# Mutating a nanobody against a MerR regulator

The target is a DNA-binding transcriptional MerR regulator from the Rhizobium/Agrobacterium group.

Target sequence: MDAFSIGEAAGRLALSPHTLRYYERAGLLDMVARNSAGRRVYTDADLHWISLLMCLRSSGMPIANMKKFSNLVRAGLSNVPDRIALLEQHRAKVVADMAALQSALTIIDGKLQRYRGISNENQIAR

Starting nanobody, numbered sequentially along its chain: DVQLQESGGGLVQAGGSLRLSCAASGSLLNFLFVGWWRQAPGKEREFVARIFLASKIKLADSVKGRFTISIDSAENTLALQMNRLKPEDTAVYYCFALNERSYWGQGTQVTVSS

Predicted structure:
Amino acid sequence: MDAFSIGEAAGRLALSPHTLRYYERAGLLDMVARNSAGRRVYTDADLHWISLLMCLRSSGMPIANMKKFSNLVRAGLSNVPDRIALLEQHRAKVVADMAALQSALTIIDGKLQRYRGISNENQIAR
Amino acid sequence: DVQLQESGGGLVQAGGSLRLSCAASGSLLNFLFVGWWRQAPGKEREFVARIFLASKIKLADSVKGRFTISIDSAENTLALQMNRLKPEDTAVYYCFALNERSYWGQGTQVTVSS
């Protein structure tokens, strides 16, 4: 099993150093082990965890909910129903956001079709 | 298990182009990350390009403006278009995918002659 420094982990995920430090300060990486020098040592499982955090954040999960989720994961498997409930709430938000974006895209496409029609008419009238 | 197989490497003159392809045994859209890394002789493997959540692209600064990464959903392949190649781009290029585990291809050699 490979072990990575924070720099190697950030590099492997193509993250800015600021993003990983933010996750550290937010307490989202507390499950990551430390070596005898006190430095975090990242495994493949830790890279997956960070990737999941990126997915949750990118899809609009508030940091407070990400902290709650992280705490549930650190507390062990007795709280899997609580993890499911939190993720189901977030899933519902993502589904709603997808619907809103689809509606916006429909409006934008209509505008583009109209403006392309005006542009063609201007070219033809010349 | 997911298997990744690169193709498209070879020898090319500086300023030339190559297109790398990575075929996957499972859907590339099921991975959080898919991308390309490279390793030059005597150096550590370094990041080249990746796609996050099937749409969010990041390129290493050294290849921005020259390389393009894409997924062909119909062919289930990950592509790396490499233009204006430099001798410094000479490396073994690896396809990479991440979900619950990390998966790496066997690599394809790209050699850029000056």

All structures and binding effects here are computed, not measured, and may be mistaken.

## CDR1 and CDR2 near the target's Met54 and Cys55

The first variant, A54G, removes the methyl group of Ala54, a CDR2 residue with no consistent target contact. The mutation is predicted to be harmless, but brings no gain. Glycine makes no lasting contact either, which probably explains the indifference. The starting design remains the parent, the best design so far and the basis for the next variant.

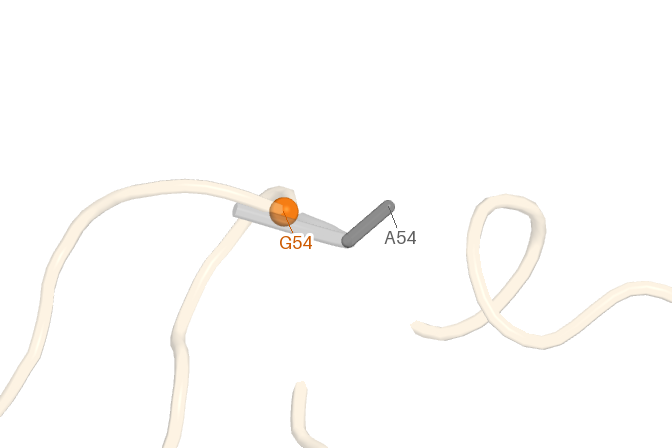
A54G, with no target residue near enough to draw; close-ups show the old side chain in gray, the new one in orange and target residues in blue. Here and below, any dashes link polar atoms that lie close in one sampled model; the text goes by what most predictions agree on, which may be fewer bonds.

L32V+F33H+F52Y alters three hydrophobic binder residues. Leu32 rests on the target's Ser51 and Cys55, Phe33 on its Leu13, Ser51 and Met54, and Phe52 on its Met54 and Cys55. Predicted affinity is lower, and the variant cannot be placed reliably on the target. A shorter side chain and two more polar rings may suit this largely nonpolar patch poorly.

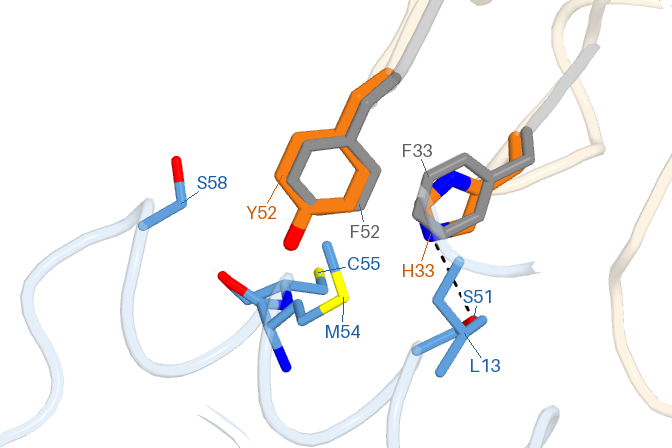
F52Y and F33H beside target residues Leu13, Ser51, Met54, Cys55 and Ser58.

F33L+F52Y changes only the two rings that cover the target's Leu13, Ser51, Met54 and Cys55. This pair is also predicted to be harmful, and no dependable binding geometry emerges. Tyrosine's added hydroxyl is common to both setbacks, but so is the loss of the binder's Phe33, so either could be responsible.

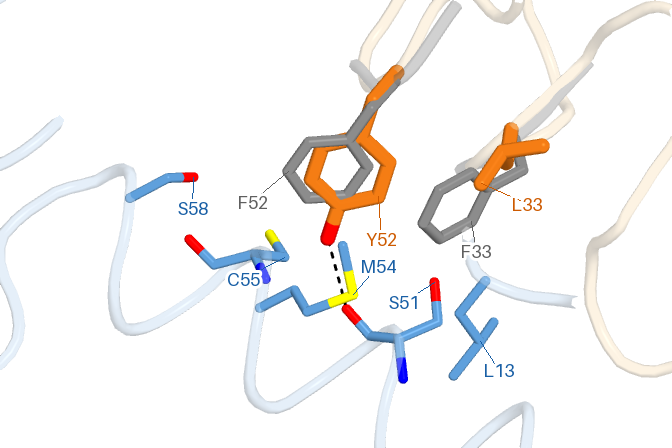
F52Y and F33L with the target's Leu13, Ser51, Met54, Cys55 and Ser58.

## Along the target helix bearing Asp44 and His48

In L32F+L98R, the binder exchanges Leu32, which touches the target's Ser51 and Cys55, and CDR3's Leu98, which only grazes the target's Leu13, Leu47 and Ser51. Predicted affinity is higher, and this variant becomes the parent.

The new Phe32 keeps leucine's contacts and extends to the target's His48 and Leu52. Arg98 forms a salt bridge with the target's Asp44 and a hydrogen bond to its backbone, while the binder's Phe33 loses touch with target Ser51. A broad ring covering more of the helix and a positive charge meeting an acid are both plausible gains, though their shares cannot be separated.

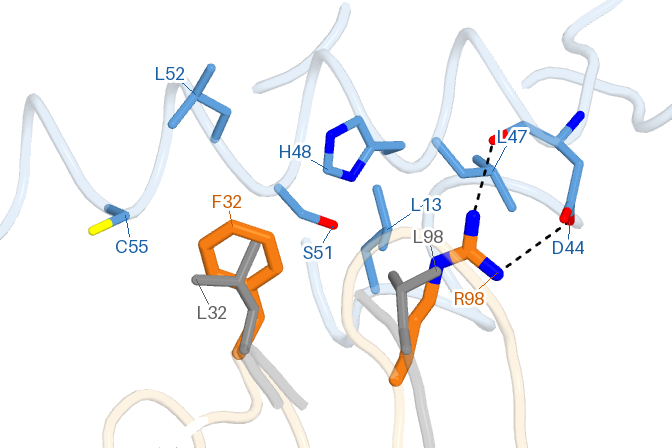
L32F and L98R among target residues including Asp44, His48, Leu52 and Cys55.

F32L+R50Q takes that ring off the target's His48, Ser51, Leu52 and Cys55. It also replaces CDR2's Arg50, which lies against target Ala14 and hydrogen-bonds to its backbone. The combination is predicted to be very harmful, leaving the complex uncertain. Since leucine at position 32 supports a defined complex in the starting design, losing arginine's reach or charge may add to the damage.

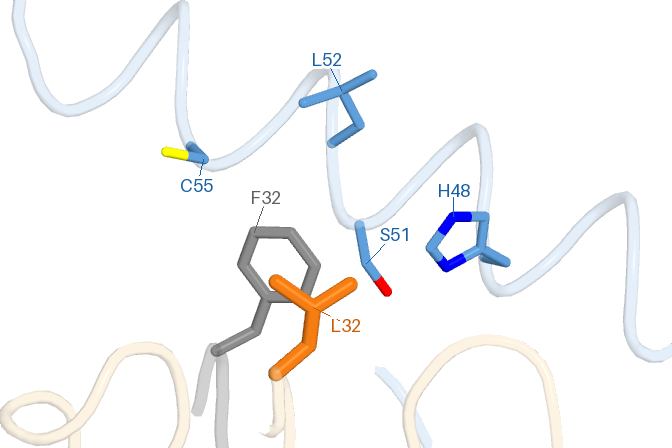
F32L facing the target's His48, Ser51, Leu52 and Cys55.

F32E changes the binder's Phe32 alone, at its seat on the target's His48, Ser51, Leu52 and Cys55. Predicted affinity is much lower, with no trustworthy placement of the nanobody. The likely reason is that glutamate offers little nonpolar surface, and its charge is costly to shield from water beside a leucine and a cysteine.

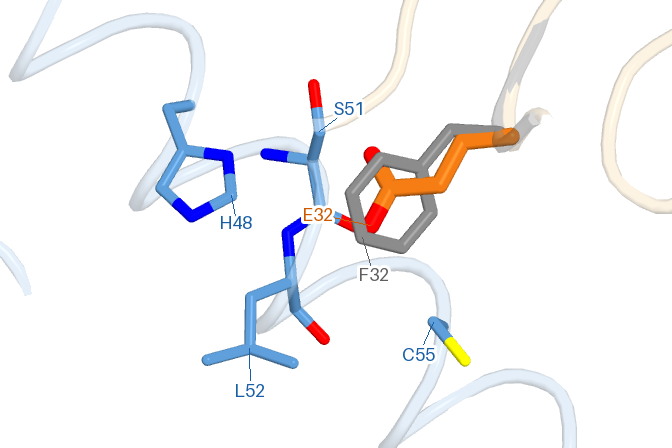
F32E, laid onto the parent's pose, with target His48, Ser51, Leu52 and Cys55.

F32L+F33L+R98I puts aliphatic side chains in place of the binder's Phe32 on that same patch, its Phe33 on target Leu13 and Met54, and its Arg98 at target Asp44. Together the mutations are predicted to be harmful.

On the target, position 32 now reaches only Ser51 and Cys55, and position 33 only Leu13. Ile98 cannot form the salt bridge and merely brushes the surface. The binder also loses the Arg50 hydrogen bond and Glu100's contact with target His48. These losses appear to outweigh the contacts gained by its Phe52 with target Cys55 and its Trp104 with target Arg12.

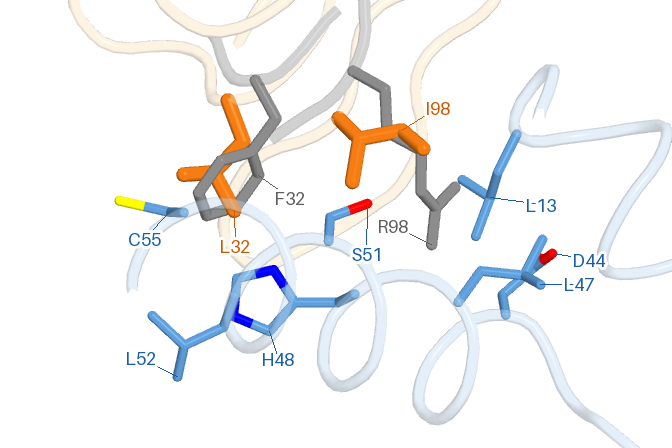
F32L and R98I with target residues including Leu13, Asp44, His48, Ser51 and Cys55.

## Contacts with the target's Ala14, Met54 and Ser58

R50M+F52W changes two CDR2 residues: Arg50, hydrogen-bonded to the backbone of target Ala14, and Phe52, which leans on target Met54. The result is a far lower predicted affinity and no credible docked arrangement. Methionine lacks arginine's charge and hydrogen-bond donors, and tryptophan may be too bulky, but neither is tested alone.

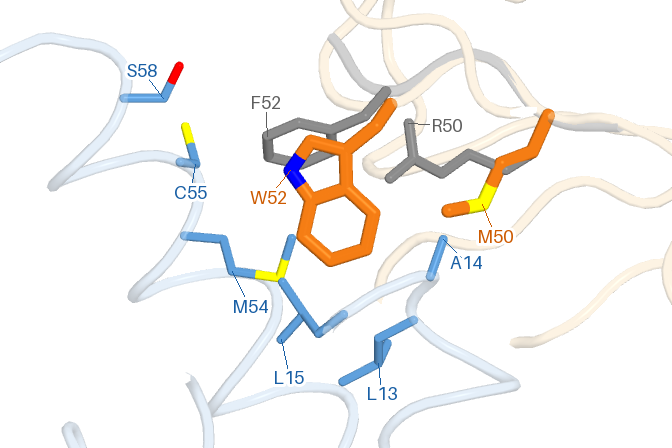
F52W and R50M, laid onto the parent's pose, near target residues including Ala14, Met54 and Cys55.

F33I+K56S replaces the binder's Phe33, which touches target Leu13 and Met54, and its Lys56, which hydrogen-bonds to target Ser58. Predicted affinity is lower, and the new contacts cannot be read with confidence. Branched isoleucine may fit less well than a flat ring, and serine may be too short to reach lysine's partner.

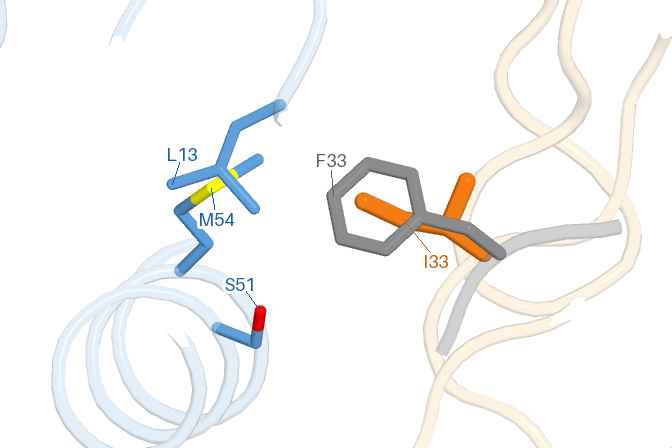
F33I next to the target's Leu13, Ser51 and Met54.

## CDR3 and CDR2 at opposite ends of the helix

E100D+R101G+S102G shortens three consecutive CDR3 side chains. Glu100 lies against target His48, while Arg101 and Ser102 have no persistent partner on the target. The set is predicted to be helpful, and all three mutations pass into the new parent.

Each new residue just skims target Asp44, and Asp100 touches target His48 only lightly. The binder even loses the hydrogen bonds from Arg50 and Arg98 to the target backbone, along with Phe33's contact with target Met54. The contacts therefore do not explain the gain. Perhaps the glycines let the loop take a less strained shape.

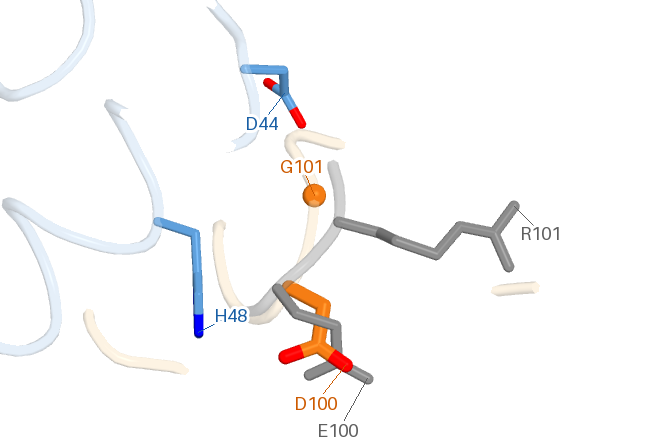
E100D and R101G near the target's Asp44 and His48.

R50F+L53D+N99M spans two binder loops. Arg50 rests on target Ala14, Leu53 meets target Cys55, and the backbone of Asn99 hydrogen-bonds to target His48. This variant is predicted to be strongly harmful and yields no reliable complex. Putting a charge where leucine covers a cysteine is one plausible cost, although either of the other mutations could contribute.

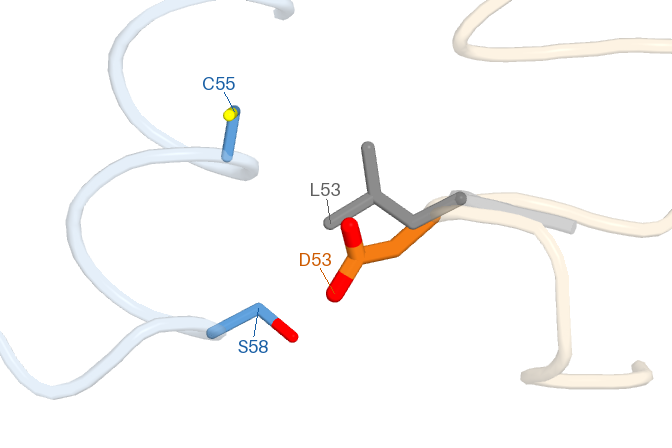
L53D, laid onto the parent's pose, with target Cys55 and Ser58.

With L53S+R98S, serines replace the binder's Leu53, at target Cys55, and its Arg98, which pairs with target Asp44 and lies along target Leu47. Predicted affinity is much lower, and the binding geometry is unresolved. Small, neutral serine probably supplies neither the hydrophobic cover nor the long charged arm that these sites appear to favor.

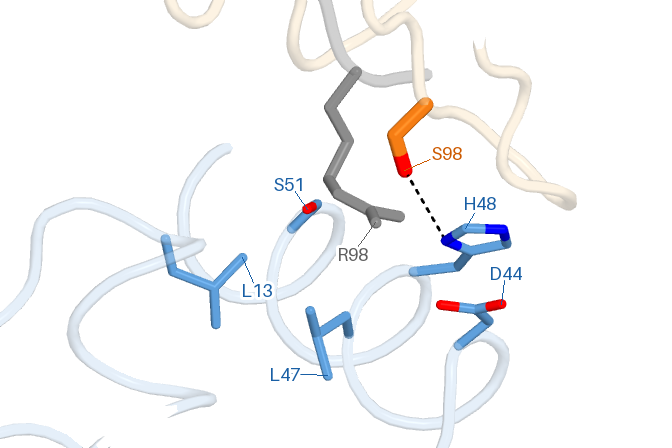
R98S amid the target's Leu13, Asp44, Leu47, His48 and Ser51.

N99G removes the side chain of the binder's Asn99, whose backbone hydrogen-bonds to target His48. The mutation is predicted to be helpful and is carried into the parent. The bond survives, as it needs no side chain, and the binder's Phe96 gains a contact with target Arg12. Glycine's backbone freedom may let CDR3 settle more comfortably.

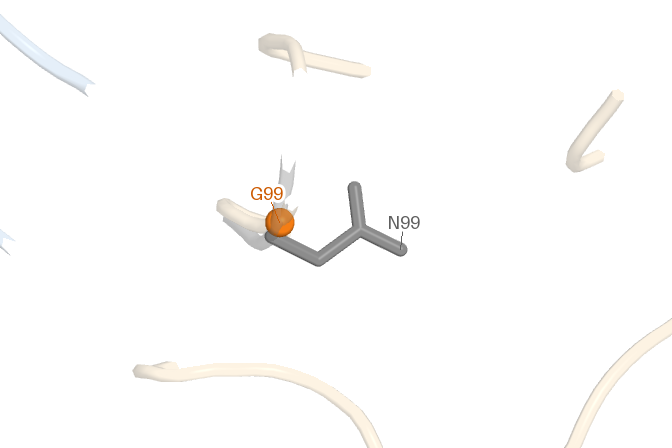
N99G in close-up, with no target residue near enough to be drawn.

F52I+G101R swaps the binder's Phe52, on target Met54, and its Gly101, in glancing contact with target Asp44. Predicted affinity is lower than the parent's.

Ile52 touches the target's Met54 and Cys55, and Phe33 regains target Met54, but Arg101 only brushes target Asp44 without forming a salt bridge. Meanwhile the binder's Leu53, Lys56 and Phe96 lose their respective target partners, Cys55, Ser58 and Arg12. Local gains seem to come at the expense of the wider fit.

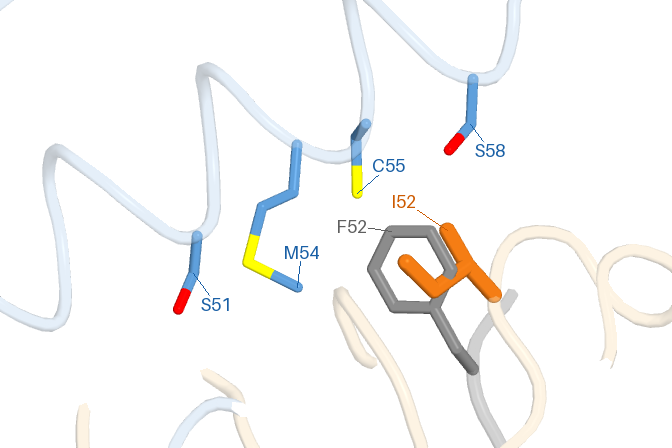
F52I beside the target's Ser51, Met54, Cys55 and Ser58.

D100E lengthens the binder's Asp100, which lightly touches target Asp44 and His48. Predicted affinity is essentially unchanged, so the parent keeps aspartate. Glutamate settles against target His48, and the binder's Phe52 picks up target Cys55, yet neither contact brings a net benefit. This suggests that the earlier CDR3 triple mutation owes more to its glycines than to the shorter acid.

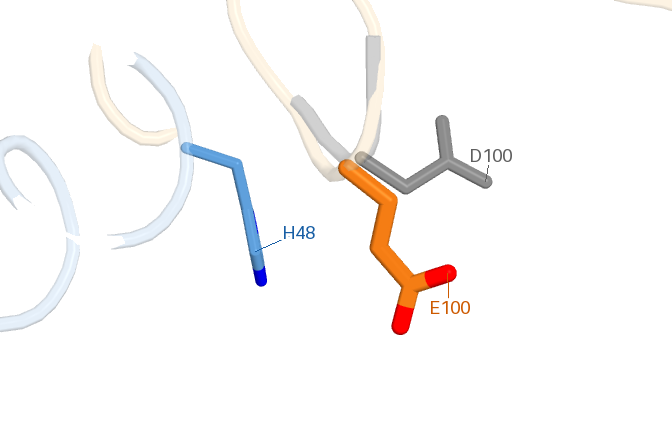
D100E alongside the target's His48.

F52I+D100T replaces the binder's Phe52, at target Met54, and its Asp100, at the edge of target Asp44 and His48. The pair is predicted to be very harmful, with no convincing bound arrangement. Isoleucine allows a defined complex when paired with G101R, so losing the acid or adding a branched residue to CDR3 may carry its own cost.

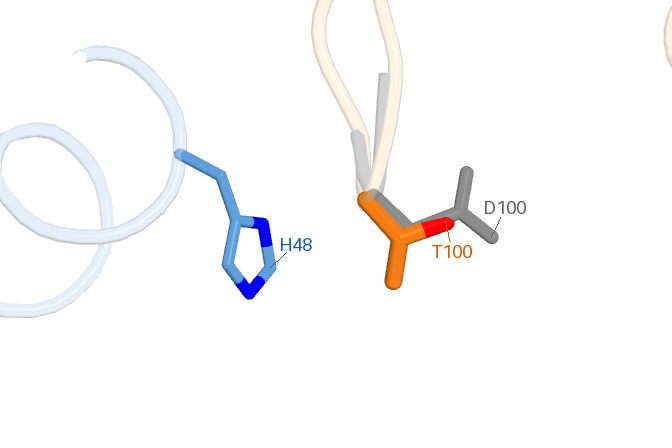
D100T, laid onto the parent's pose, near target His48.

## The interface as a whole

The best design carries L32F+L98R+N99G+E100D+R101G+S102G. Its predicted affinity is far higher than the starting nanobody's, and its interface is modelled with moderate confidence.

Final sequence: DVQLQESGGGLVQAGGSLRLSCAASGSLLNFFFVGWWRQAPGKEREFVARIFLASKIKLADSVKGRFTISIDSAENTLALQMNRLKPEDTAVYYCFARGDGGYWGQGTQVTVSS

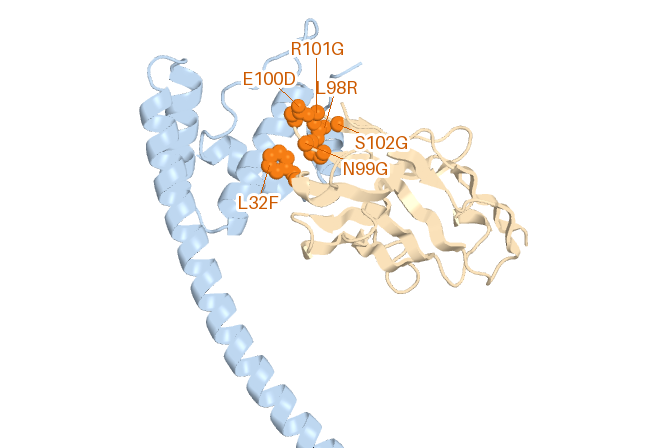
The final complex, with the target pale blue, the binder pale orange and side chains that differ from the start as orange spheres.

The predictions favor a binder with a hydrophobic center: Phe32 across the target's His48, Ser51, Leu52 and Cys55, with Phe33, Phe52 and Leu53 meeting the target's Leu13, Met54 and Cys55, respectively. Around it they favor long, positive side chains, with Arg98 pairing with target Asp44, Arg50 on target Ala14 and Lys56 reaching target Ser58. The binder's Trp37, Phe96 and Trp104 meet target Arg12, and its Phe47 and Lys58 meet target Ala14, but these positions are never varied.

In CDR3, the predictions favor glycine at 99, where the backbone bonds to target His48, and probably glycines at 101 and 102, with either acid at 100. They most directly disfavor glutamate at 32. The other warnings rest on combined mutations: avoid making the hydrophobic center smaller or more polar, exchanging its phenylalanines for other rings, or giving up the arginines at 50 and 98.